The target is lactoylglutathione lyase, and the binder is a nanobody. The site consists mainly of target loops bearing acidic, aromatic and aliphatic side chains, next to aromatic residues on the strands.

Target sequence: MLSDASVTTMLPVKDMDRARAFYEGCLGLRPSGFRPDGKFIYMVGGSTLALFPKPEGTKADHTAISFRVENIAASIEEMKRAGVKFEDYDFPGLKTVNHVCVLGAEKAAWFKDTEGNYLCLHEDLPEG

Starting nanobody sequence: EVQLVESGGRLVRTGGSLRLSCAASGFTSDLQWLGWFRQAPGKEREVVAAIIKIPYLEWHADFVKGRFTISRDNAKNTVYLQMNSLKPEDTAVYYCAAAKGSSKRRTGEIDYWGQGTQVTVSS

A model of the two together, with the target as the first chain:
Amino acid sequence: MLSDASVTTMLPVKDMDRARAFYEGCLGLRPSGFRPDGKFIYMVGGSTLALFPKPEGTKADHTAISFRVENIAASIEEMKRAGVKFEDYDFPGLKTVNHVCVLGAEKAAWFKDTEGNYLCLHEDLPEG
Amino acid sequence: EVQLVESGGRLVRTGGSLRLSCAASGFTSDLQWLGWFRQAPGKEREVVAAIIKIPYLEWHADFVKGRFTISRDNAKNTVYLQMNSLKPEDTAVYYCAAAKGSSKRRTGEIDYWGQGTQVTVSS
């Protein structure tokens, strides 16, 4: 029924100008513009990402989106130069080395946007 | 401020089962790690099991795999440790513990501790 439908990912933001500065300036996303209801659109890898105003921001406590990249180490260095701060973990059960952890068949690194959304980069590992 | 209150510790026979509970209250939204440590008399505290929020992971130490299961009830802000196939060496005080998400935080840098609940496994 919906297998052929397009998907829009919706992210709440407290401050649209601040959020756009992050997504455009730090992540390098190209703006597609406002919709009449006030949400702001990016086209990302053939998908749609929309920021929508929400004064209280997100209450979610999970990874909102993960960007698939070919070389996570290179992406991290480029994003750090653009001002992104990556999370570092050293808990029982979760440890990052140079911001990266291995989870099953992927490398992953986490960061937050300016609005409290958790975001991730992942790089697929070769099987076997 | 976060408060952790454990319950459920008691005497059980070898091979028995027990469920520990840890109720978390206060400002829990920033907690990234929530789990259980134990300390037997004369030994150092050791981590038993944990839930990591982002990414979501349930982790168990090798010495309890297949016997203990950690779980969480977000509606009640409560973490459980289901303990099956108990052995005398599982005798310890079990502590609930929590840590905030932060860069550069290390294993063992726990922000909040409960007061502990005694588990005794008899022959």
């Amino acid at each position: 029924m919906l297998s052929d439908a397009s998907v829009t990912t919706m992210l709440p933001v407290k401050d649209m100008d601040r959020a756009r500065a992050f997504y455009e300036g730090c992540l390098g996303l190209r703006p597609s513009g406002f919709r009449p209801d006030g949400k702001f659109i990016y086209m990302v890898g053939g998908s749609t990402l929309a920021l929508f105003p929400k004064p209280e921001g997100t209450k979610a406590d999970h990874t909102a989106i993960s960007f698939r990249v070919e070389n996570i180490a290179a992406s991290i260095e480029e994003m750090k130069r653009a001002g992104v701060k990556f999370e570092d973990y050293d808990f029982p059960g979760l440890k990052t080395v140079n911001h990266v952890c291995v989870l099953g068949a992927e490398k992953a690194a986490w960061f937050k946007d300016t609005e409290g959304n958790y975001l991730c980069l992942h790089e697929d590992l070769p099987e076997g | 401020e976060v408060q952790l209150v454990e319950s459920g510790g008691r005497l059980v026979r070898t091979g028995g089962s027990l469920r520990l509970s840890c109720a978390a209250s206060g400002f829990t939204s920033d907690l990234q790690w929530l789990g259980w440590f134990r300390q037997a008399p004369g030994k150092e505290r050791e981590v038993v099991a944990a839930i990591i929020k982002i990414p979501y992971l349930e982790w168990h130490a090798d010495f309890v795999k297949g016997r203990f299961t950690i779980s969480r009830d977000n509606a009640k802000n409560t973490v459980y440790l289901q303990m099956n196939s108990l052995k005398p060496e599982d005798t310890a005080v079990y502590y609930c513990a929590a840590a905030k998400g932060s860069s550069k935080r290390r294993t063992g840098e726990i922000d909040y501790w409960g007061q502990g609940t005694q588990v005794t496994v008899s022959s």

All structures, and every verdict on whether a swap strengthens, weakens or preserves binding, are computed rather than measured. Numbering runs sequentially along each chain and follows no antibody scheme.

In the starting complex, Gln32 and Trp33 of the binder's CDR1 together cover target Tyr89, Phe91 and Pro92. CDR2 reaches further across the site, with Ile54 against target Asp61, His62 and Tyr118, and Pro55 against target Leu94, Leu103 and Trp110. In CDR3, Arg106 and Thr107 make polar contacts with target Asp90.

The model output for trial 1, p.Arg105Ile, is improved binding to the target, and this design becomes the running best. The CDR3 arginine only grazes target Asp88, Tyr89 and Asp90, and the isoleucine grazes Asp88 alone. Elsewhere, binder Gln32 gains a hydrogen bond to target Tyr89, and binder Arg72, in the framework, forms a salt bridge with target Asp61. The benefit may therefore be indirect.

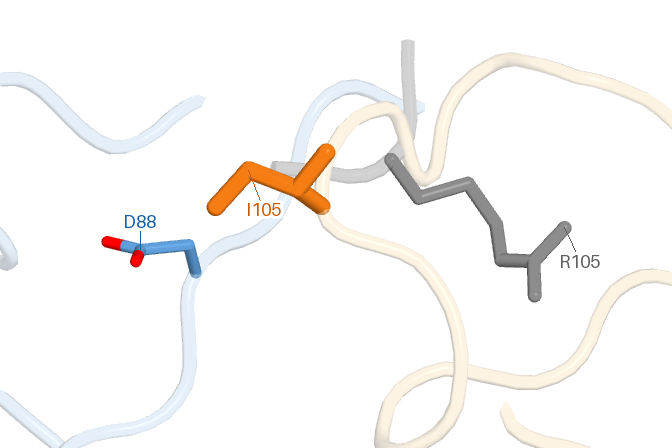
The p.Arg105Ile swap near target Asp88, with the old binder laid onto the new pose, the old side chain gray, the new one orange and the target blue. Each close-up shows one of several predicted models, with close polar atoms joined by dashes; the text goes by what most predictions agree on, which may be fewer bonds.

Bearing p.Ile52Leu + p.Leu57Tyr in trial 2, the binder is predicted to bind less strongly than the running best. The pose shifts, and CDR2 position 52 moves from target Leu94 to Tyr89 and Phe91. Binder Tyr57, replacing a loosely engaged leucine, rests on target Phe91, Gly93 and Leu94 and hydrogen-bonds to the Pro92 backbone. Binder Gln32, however, loses its hold on target Tyr89 and Phe91, which may outweigh these gains. Neither swap can be blamed separately, and the pair is dropped.

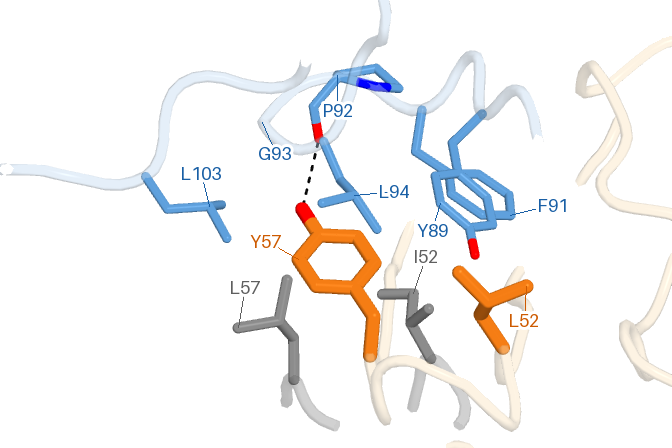
The p.Ile52Leu + p.Leu57Tyr swaps with target Tyr89, Phe91, Pro92, Gly93 and Leu94.

Introducing p.Ile54Val in trial 3 lowers the binder's predicted affinity, so the running best stands. Valine, shorter by one carbon, keeps this CDR2 position against target Asp61, His62 and Tyr118 and retains its backbone hydrogen bond to target Tyr89, but no longer reaches Trp110. Binder Trp33 also loses its hydrogen bond to the target Pro92 backbone. A new bond from binder Gln32 to target Tyr118 apparently does not compensate.

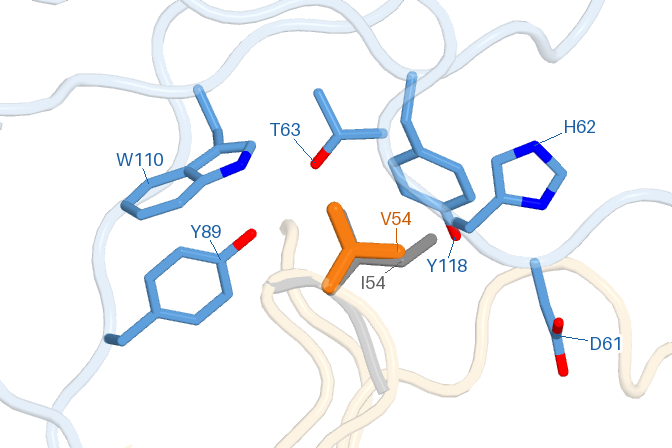
The p.Ile54Val swap among target Asp61, His62, Tyr89, Trp110 and Tyr118.

Should p.Ile52Leu + p.Ile54Val be adopted, as in trial 4, the target is expected to be held more tightly, and both swaps enter the running best. In a shifted pose, binder Leu52 trades target Leu94 for Tyr89 and Phe91, while binder Val54 again gives up only target Trp110. Binder Ala50 and Leu57 now meet target Phe91, and binder Pro55 meets target Tyr89, although CDR1 loses some contacts. Because the valine is unfavorable alone, the gain seems to depend on context, perhaps on CDR2 settling around these aromatic rings. The leucine is not tested alone.

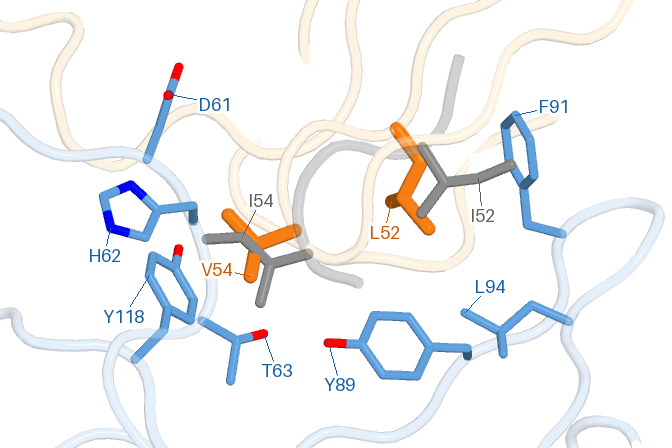
The p.Ile52Leu + p.Ile54Val swaps with target Asp61, His62, Tyr89, Phe91, Leu94 and Tyr118.

For p.Leu57Ser in trial 5, the model output is impaired binding, and the swap is discarded. The CDR2 leucine spans target Phe91 and Leu94, whereas serine touches only Phe91. A small polar side chain probably covers this hydrophobic patch poorly, even though binder Leu52 picks up contact with target Leu94.

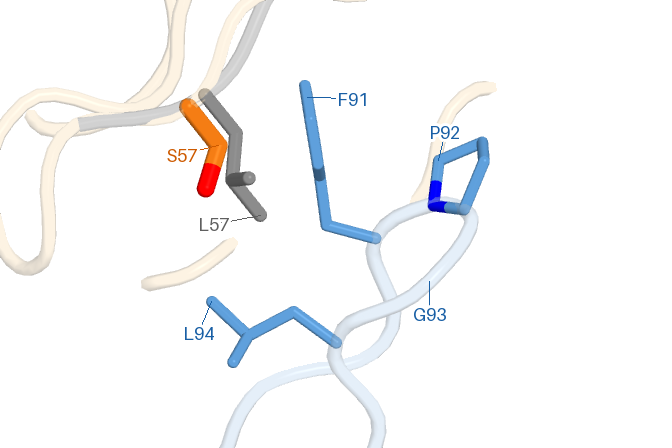
The p.Leu57Ser swap beside target Phe91, Pro92, Gly93 and Leu94.

With p.Val54Ile + p.Leu57Ser in trial 6, the binder is predicted to bind far less strongly, and neither swap is kept. Serine again lacks the contact with target Leu94, while isoleucine has the same partners as valine. Target Asp61 loses contact with binder Lys53 and gains a hydrogen bond from binder Asn74. The drop exceeds that of the serine alone, suggesting that valine suits position 54 better in this background, although the contacts do not show clearly why.

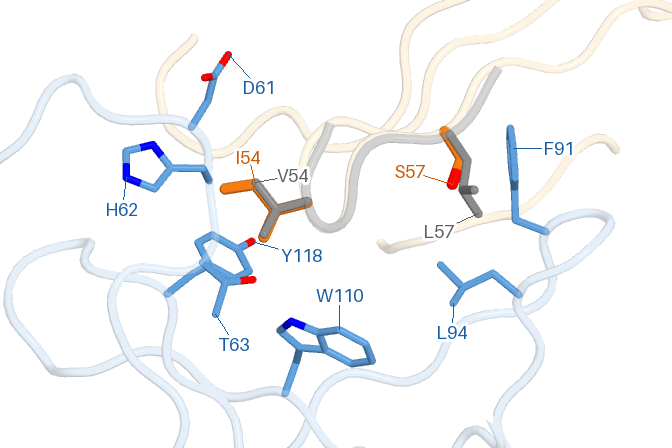
The p.Val54Ile + p.Leu57Ser swaps with target Asp61, His62, Phe91, Leu94 and Tyr118.

Introducing p.Trp59Val in trial 7 reduces computed affinity, so the tryptophan stays. Both side chains at this CDR2 position lie against target Phe91 and Pro92, but valine offers much less surface than an indole ring, a plausible cause of the loss. Binder Leu57 also leaves target Phe91, and the salt bridge from binder Arg72 to target Asp61 breaks, while binder Ile105 gains a backbone hydrogen bond with target Asp90.

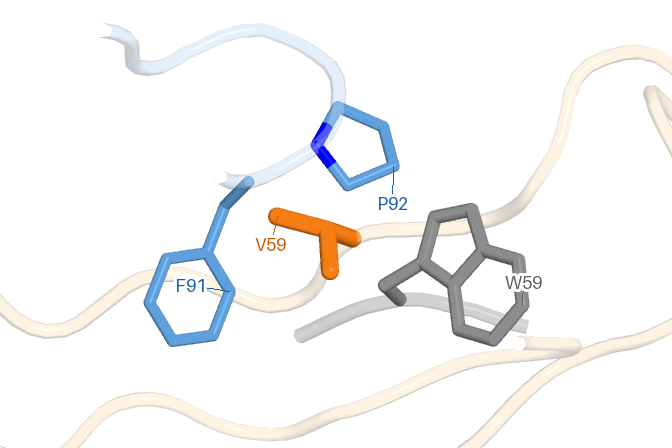
The p.Trp59Val swap next to target Phe91 and Pro92.

If p.Leu57Val + p.Ser102Arg is adopted, as in trial 8, the target is expected to be held more weakly, and the pair is set aside. Binder Val57 keeps target Phe91 but loses Leu94. In CDR3, Arg102 abandons the serine's contact with target Tyr89 to lie along Glu87 and Asp88, forming a salt bridge with the glutamate. That charge pair does not yield a net gain, and this trial alone cannot divide the loss between the swaps.

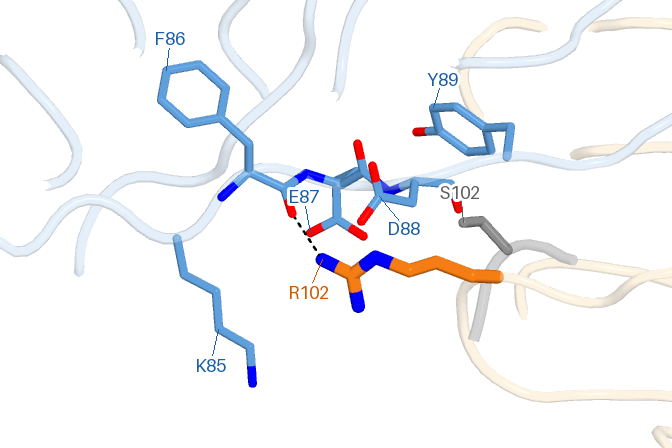
The p.Ser102Arg swap near target Glu87, Asp88 and Tyr89.

The model output for p.Leu57Val alone, in trial 9, is weaker binding, leaving the running best unchanged. Valine preserves the hydrophobic character of binder position 57 and its contact with target Phe91, but falls short of Leu94. With no other contact changes evident, side-chain reach appears to matter here, and hydrophobicity alone seems insufficient.

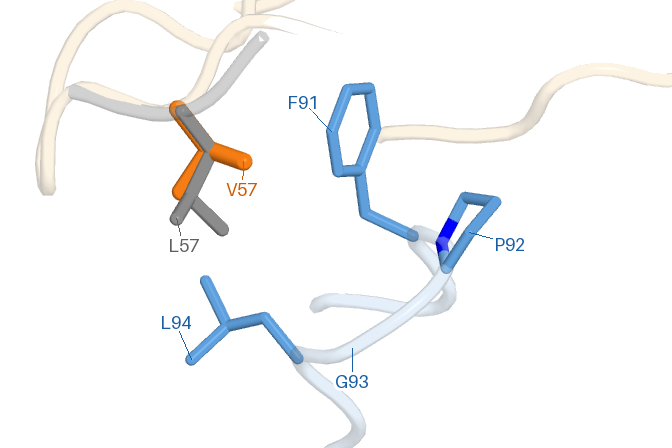
The p.Leu57Val swap beside the target loop from Phe91 to Leu94.

Bearing p.Ala50Leu in trial 10, the binder is predicted to bind with about the same strength, and the running best retains alanine. This CDR2 residue already touches target Phe91, and leucine extends the contact to Pro92. The position seems to have room for a larger aliphatic group without drawing a clear benefit from it.

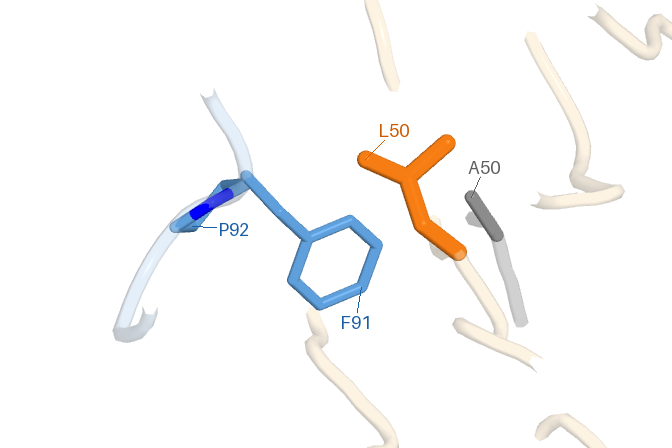
The p.Ala50Leu swap with target Phe91 and Pro92.

Introducing p.Pro55Tyr in trial 11 lowers predicted affinity, and the swap is rejected. The CDR2 proline nestles among target Tyr89, Leu94 and Trp110, and tyrosine exchanges the Tyr89 contact for one with target Leu103. The adjacent binder Val54 loses target Asp61 and His62, along with its backbone hydrogen bond to target Tyr89. Proline restricts backbone geometry, so its removal may unsettle the loop by more than a new salt bridge from binder Lys53 to target Asp61 can repay.

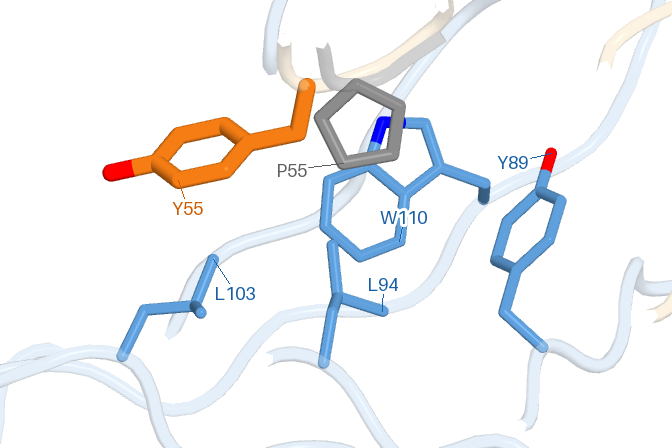
The p.Pro55Tyr swap among target Tyr89, Leu94, Leu103 and Trp110.

Should p.Ser102Leu be adopted, as in trial 12, the modelled hold on the target weakens, so the serine remains. The small CDR3 side chain sits against target Tyr89, whereas leucine only brushes Asp88 and Tyr89. Arginine also loses close contact with that tyrosine in trial 8, which suggests that larger residues fit poorly here.

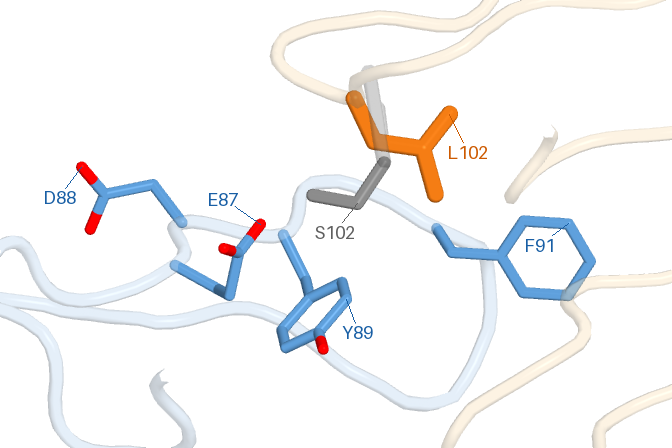
The p.Ser102Leu swap near target Glu87, Asp88, Tyr89 and Phe91.

For p.Pro55Thr in trial 13, the model output is greatly impaired binding, and proline is retained. Threonine keeps target Leu94 and Trp110 but loses Tyr89. As in trial 11, binder Val54 parts from target Asp61 and His62 and forfeits its backbone hydrogen bond, despite gains elsewhere. The same disruption from a small residue and a large one points to loop shape, more than bulk, as the likely cause.

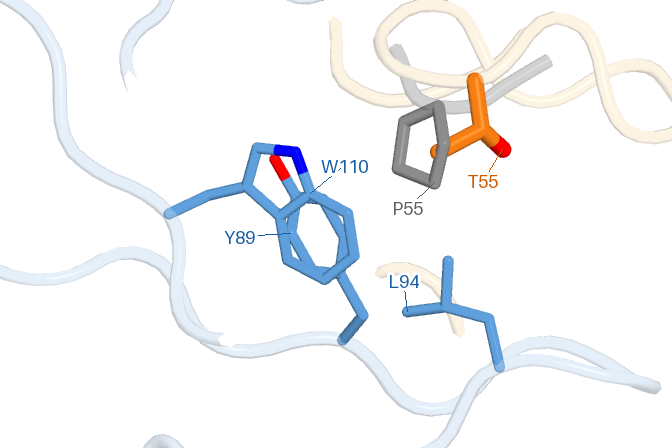
The p.Pro55Thr swap with target Tyr89, Leu94 and Trp110.

Carrying p.Leu57Gly in trial 14, the binder is predicted to bind much less strongly, and the swap is not kept. The leucine's contacts with target Phe91 and Leu94 dwindle to a faint touch on Phe91. The penalty is larger than for serine or valine, consistent with complete removal of the side chain and possibly with added flexibility in CDR2.

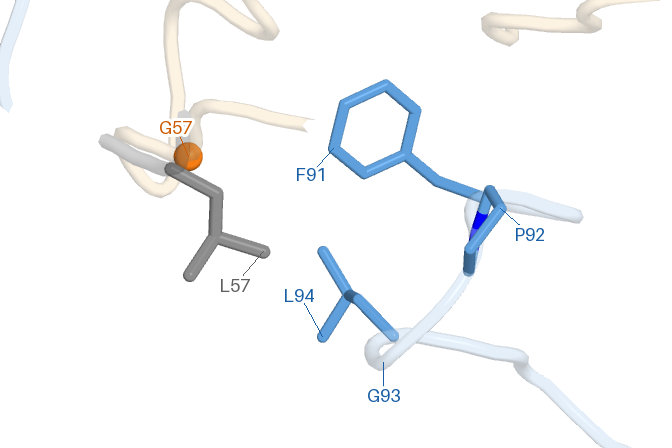
The p.Leu57Gly swap beside target Phe91, Pro92, Gly93 and Leu94.

Introducing p.Pro55Phe in trial 15 sharply lowers computed affinity, and the running best stands. The variant cannot be placed reliably on the target, so the fate of the proline's contacts with target Tyr89, Leu94 and Trp110 is unknown. The result agrees with the other replacements at binder position 55 in suggesting a need for proline's constrained ring.

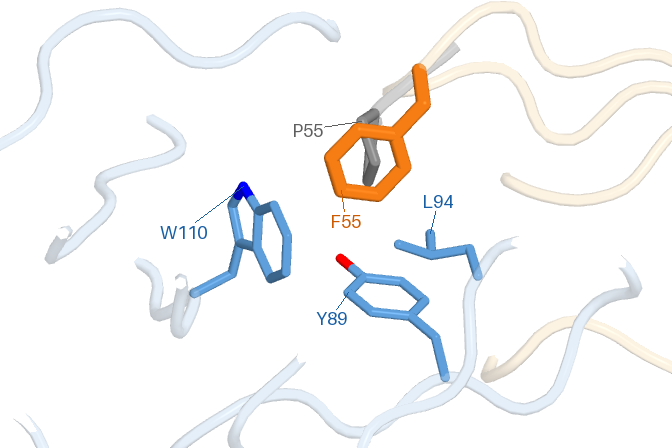
The p.Pro55Phe swap with target Tyr89, Leu94 and Trp110.

If p.Ile51Leu + p.Trp59Pro is adopted, as in trial 16, the target is expected to be held far more weakly, and both swaps are dropped. Beforehand, binder Ile51 only skims target Phe91, while binder Trp59 rests on target Phe91 and Pro92. Afterward, the modelled complex is too uncertain for contacts to be read. Proline removes the indole and may distort the CDR2 backbone, but its effect is not isolated.

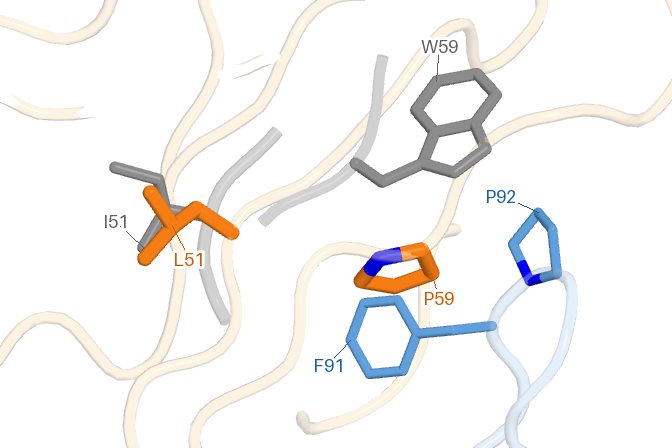
The p.Ile51Leu + p.Trp59Pro swaps with target Phe91 and Pro92.

The model output for p.Gln32Arg in trial 17 is improved binding, and the swap joins the running best. In the preceding running best, this CDR1 glutamine lies against target Tyr118. Arginine instead forms a salt bridge with target Glu87, hydrogen-bonds to the Asp88 backbone and rests on Tyr89. Its long, positively charged side chain plausibly suits a stretch where acidic residues adjoin an aromatic ring.

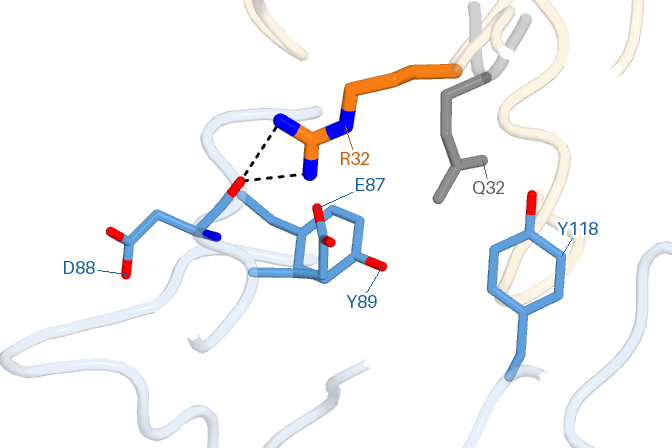
The p.Gln32Arg swap with target Glu87, Asp88, Tyr89 and Tyr118.

The overall best design carries p.Gln32Arg + p.Ile52Leu + p.Ile54Val + p.Arg105Ile. It is predicted to bind far better than the starting nanobody, and its interface is modelled with confidence.

Final nanobody sequence: EVQLVESGGRLVRTGGSLRLSCAASGFTSDLRWLGWFRQAPGKEREVVAAILKVPYLEWHADFVKGRFTISRDNAKNTVYLQMNSLKPEDTAVYYCAAAKGSSKIRTGEIDYWGQGTQVTVSS

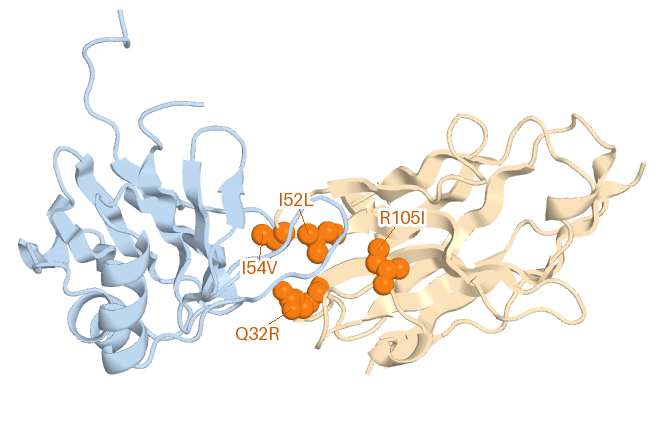
The whole final complex, with the target pale blue, the binder pale orange and the side chains that differ from the start as orange spheres.

The predictions favor a binder whose CDR2 forms a hydrophobic surface around target Tyr89, Phe91, Pro92 and Leu94. On the binder, this means proline at 55, apparently to maintain loop shape, leucine at 57 to span target Phe91 and Leu94, and the broad ring of tryptophan at 59. Binder Leu52 and Val54 are favored as a pair, with the valine backbone bonded to target Tyr89, while binder position 50 accepts alanine or leucine.

Around this core, the favored design sets positive charges against acidic residues, pairing binder Arg32 with target Glu87 and binder Arg72 with target Asp61. Placement matters, since isoleucine is preferred to arginine at binder position 105 and lies against target Phe91 and Pro92 in the final complex. The predictions argue against replacing binder Pro55, shortening binder Leu57 or Trp59, enlarging binder Ser102, or adding contacts at the expense of existing ones with target Tyr89.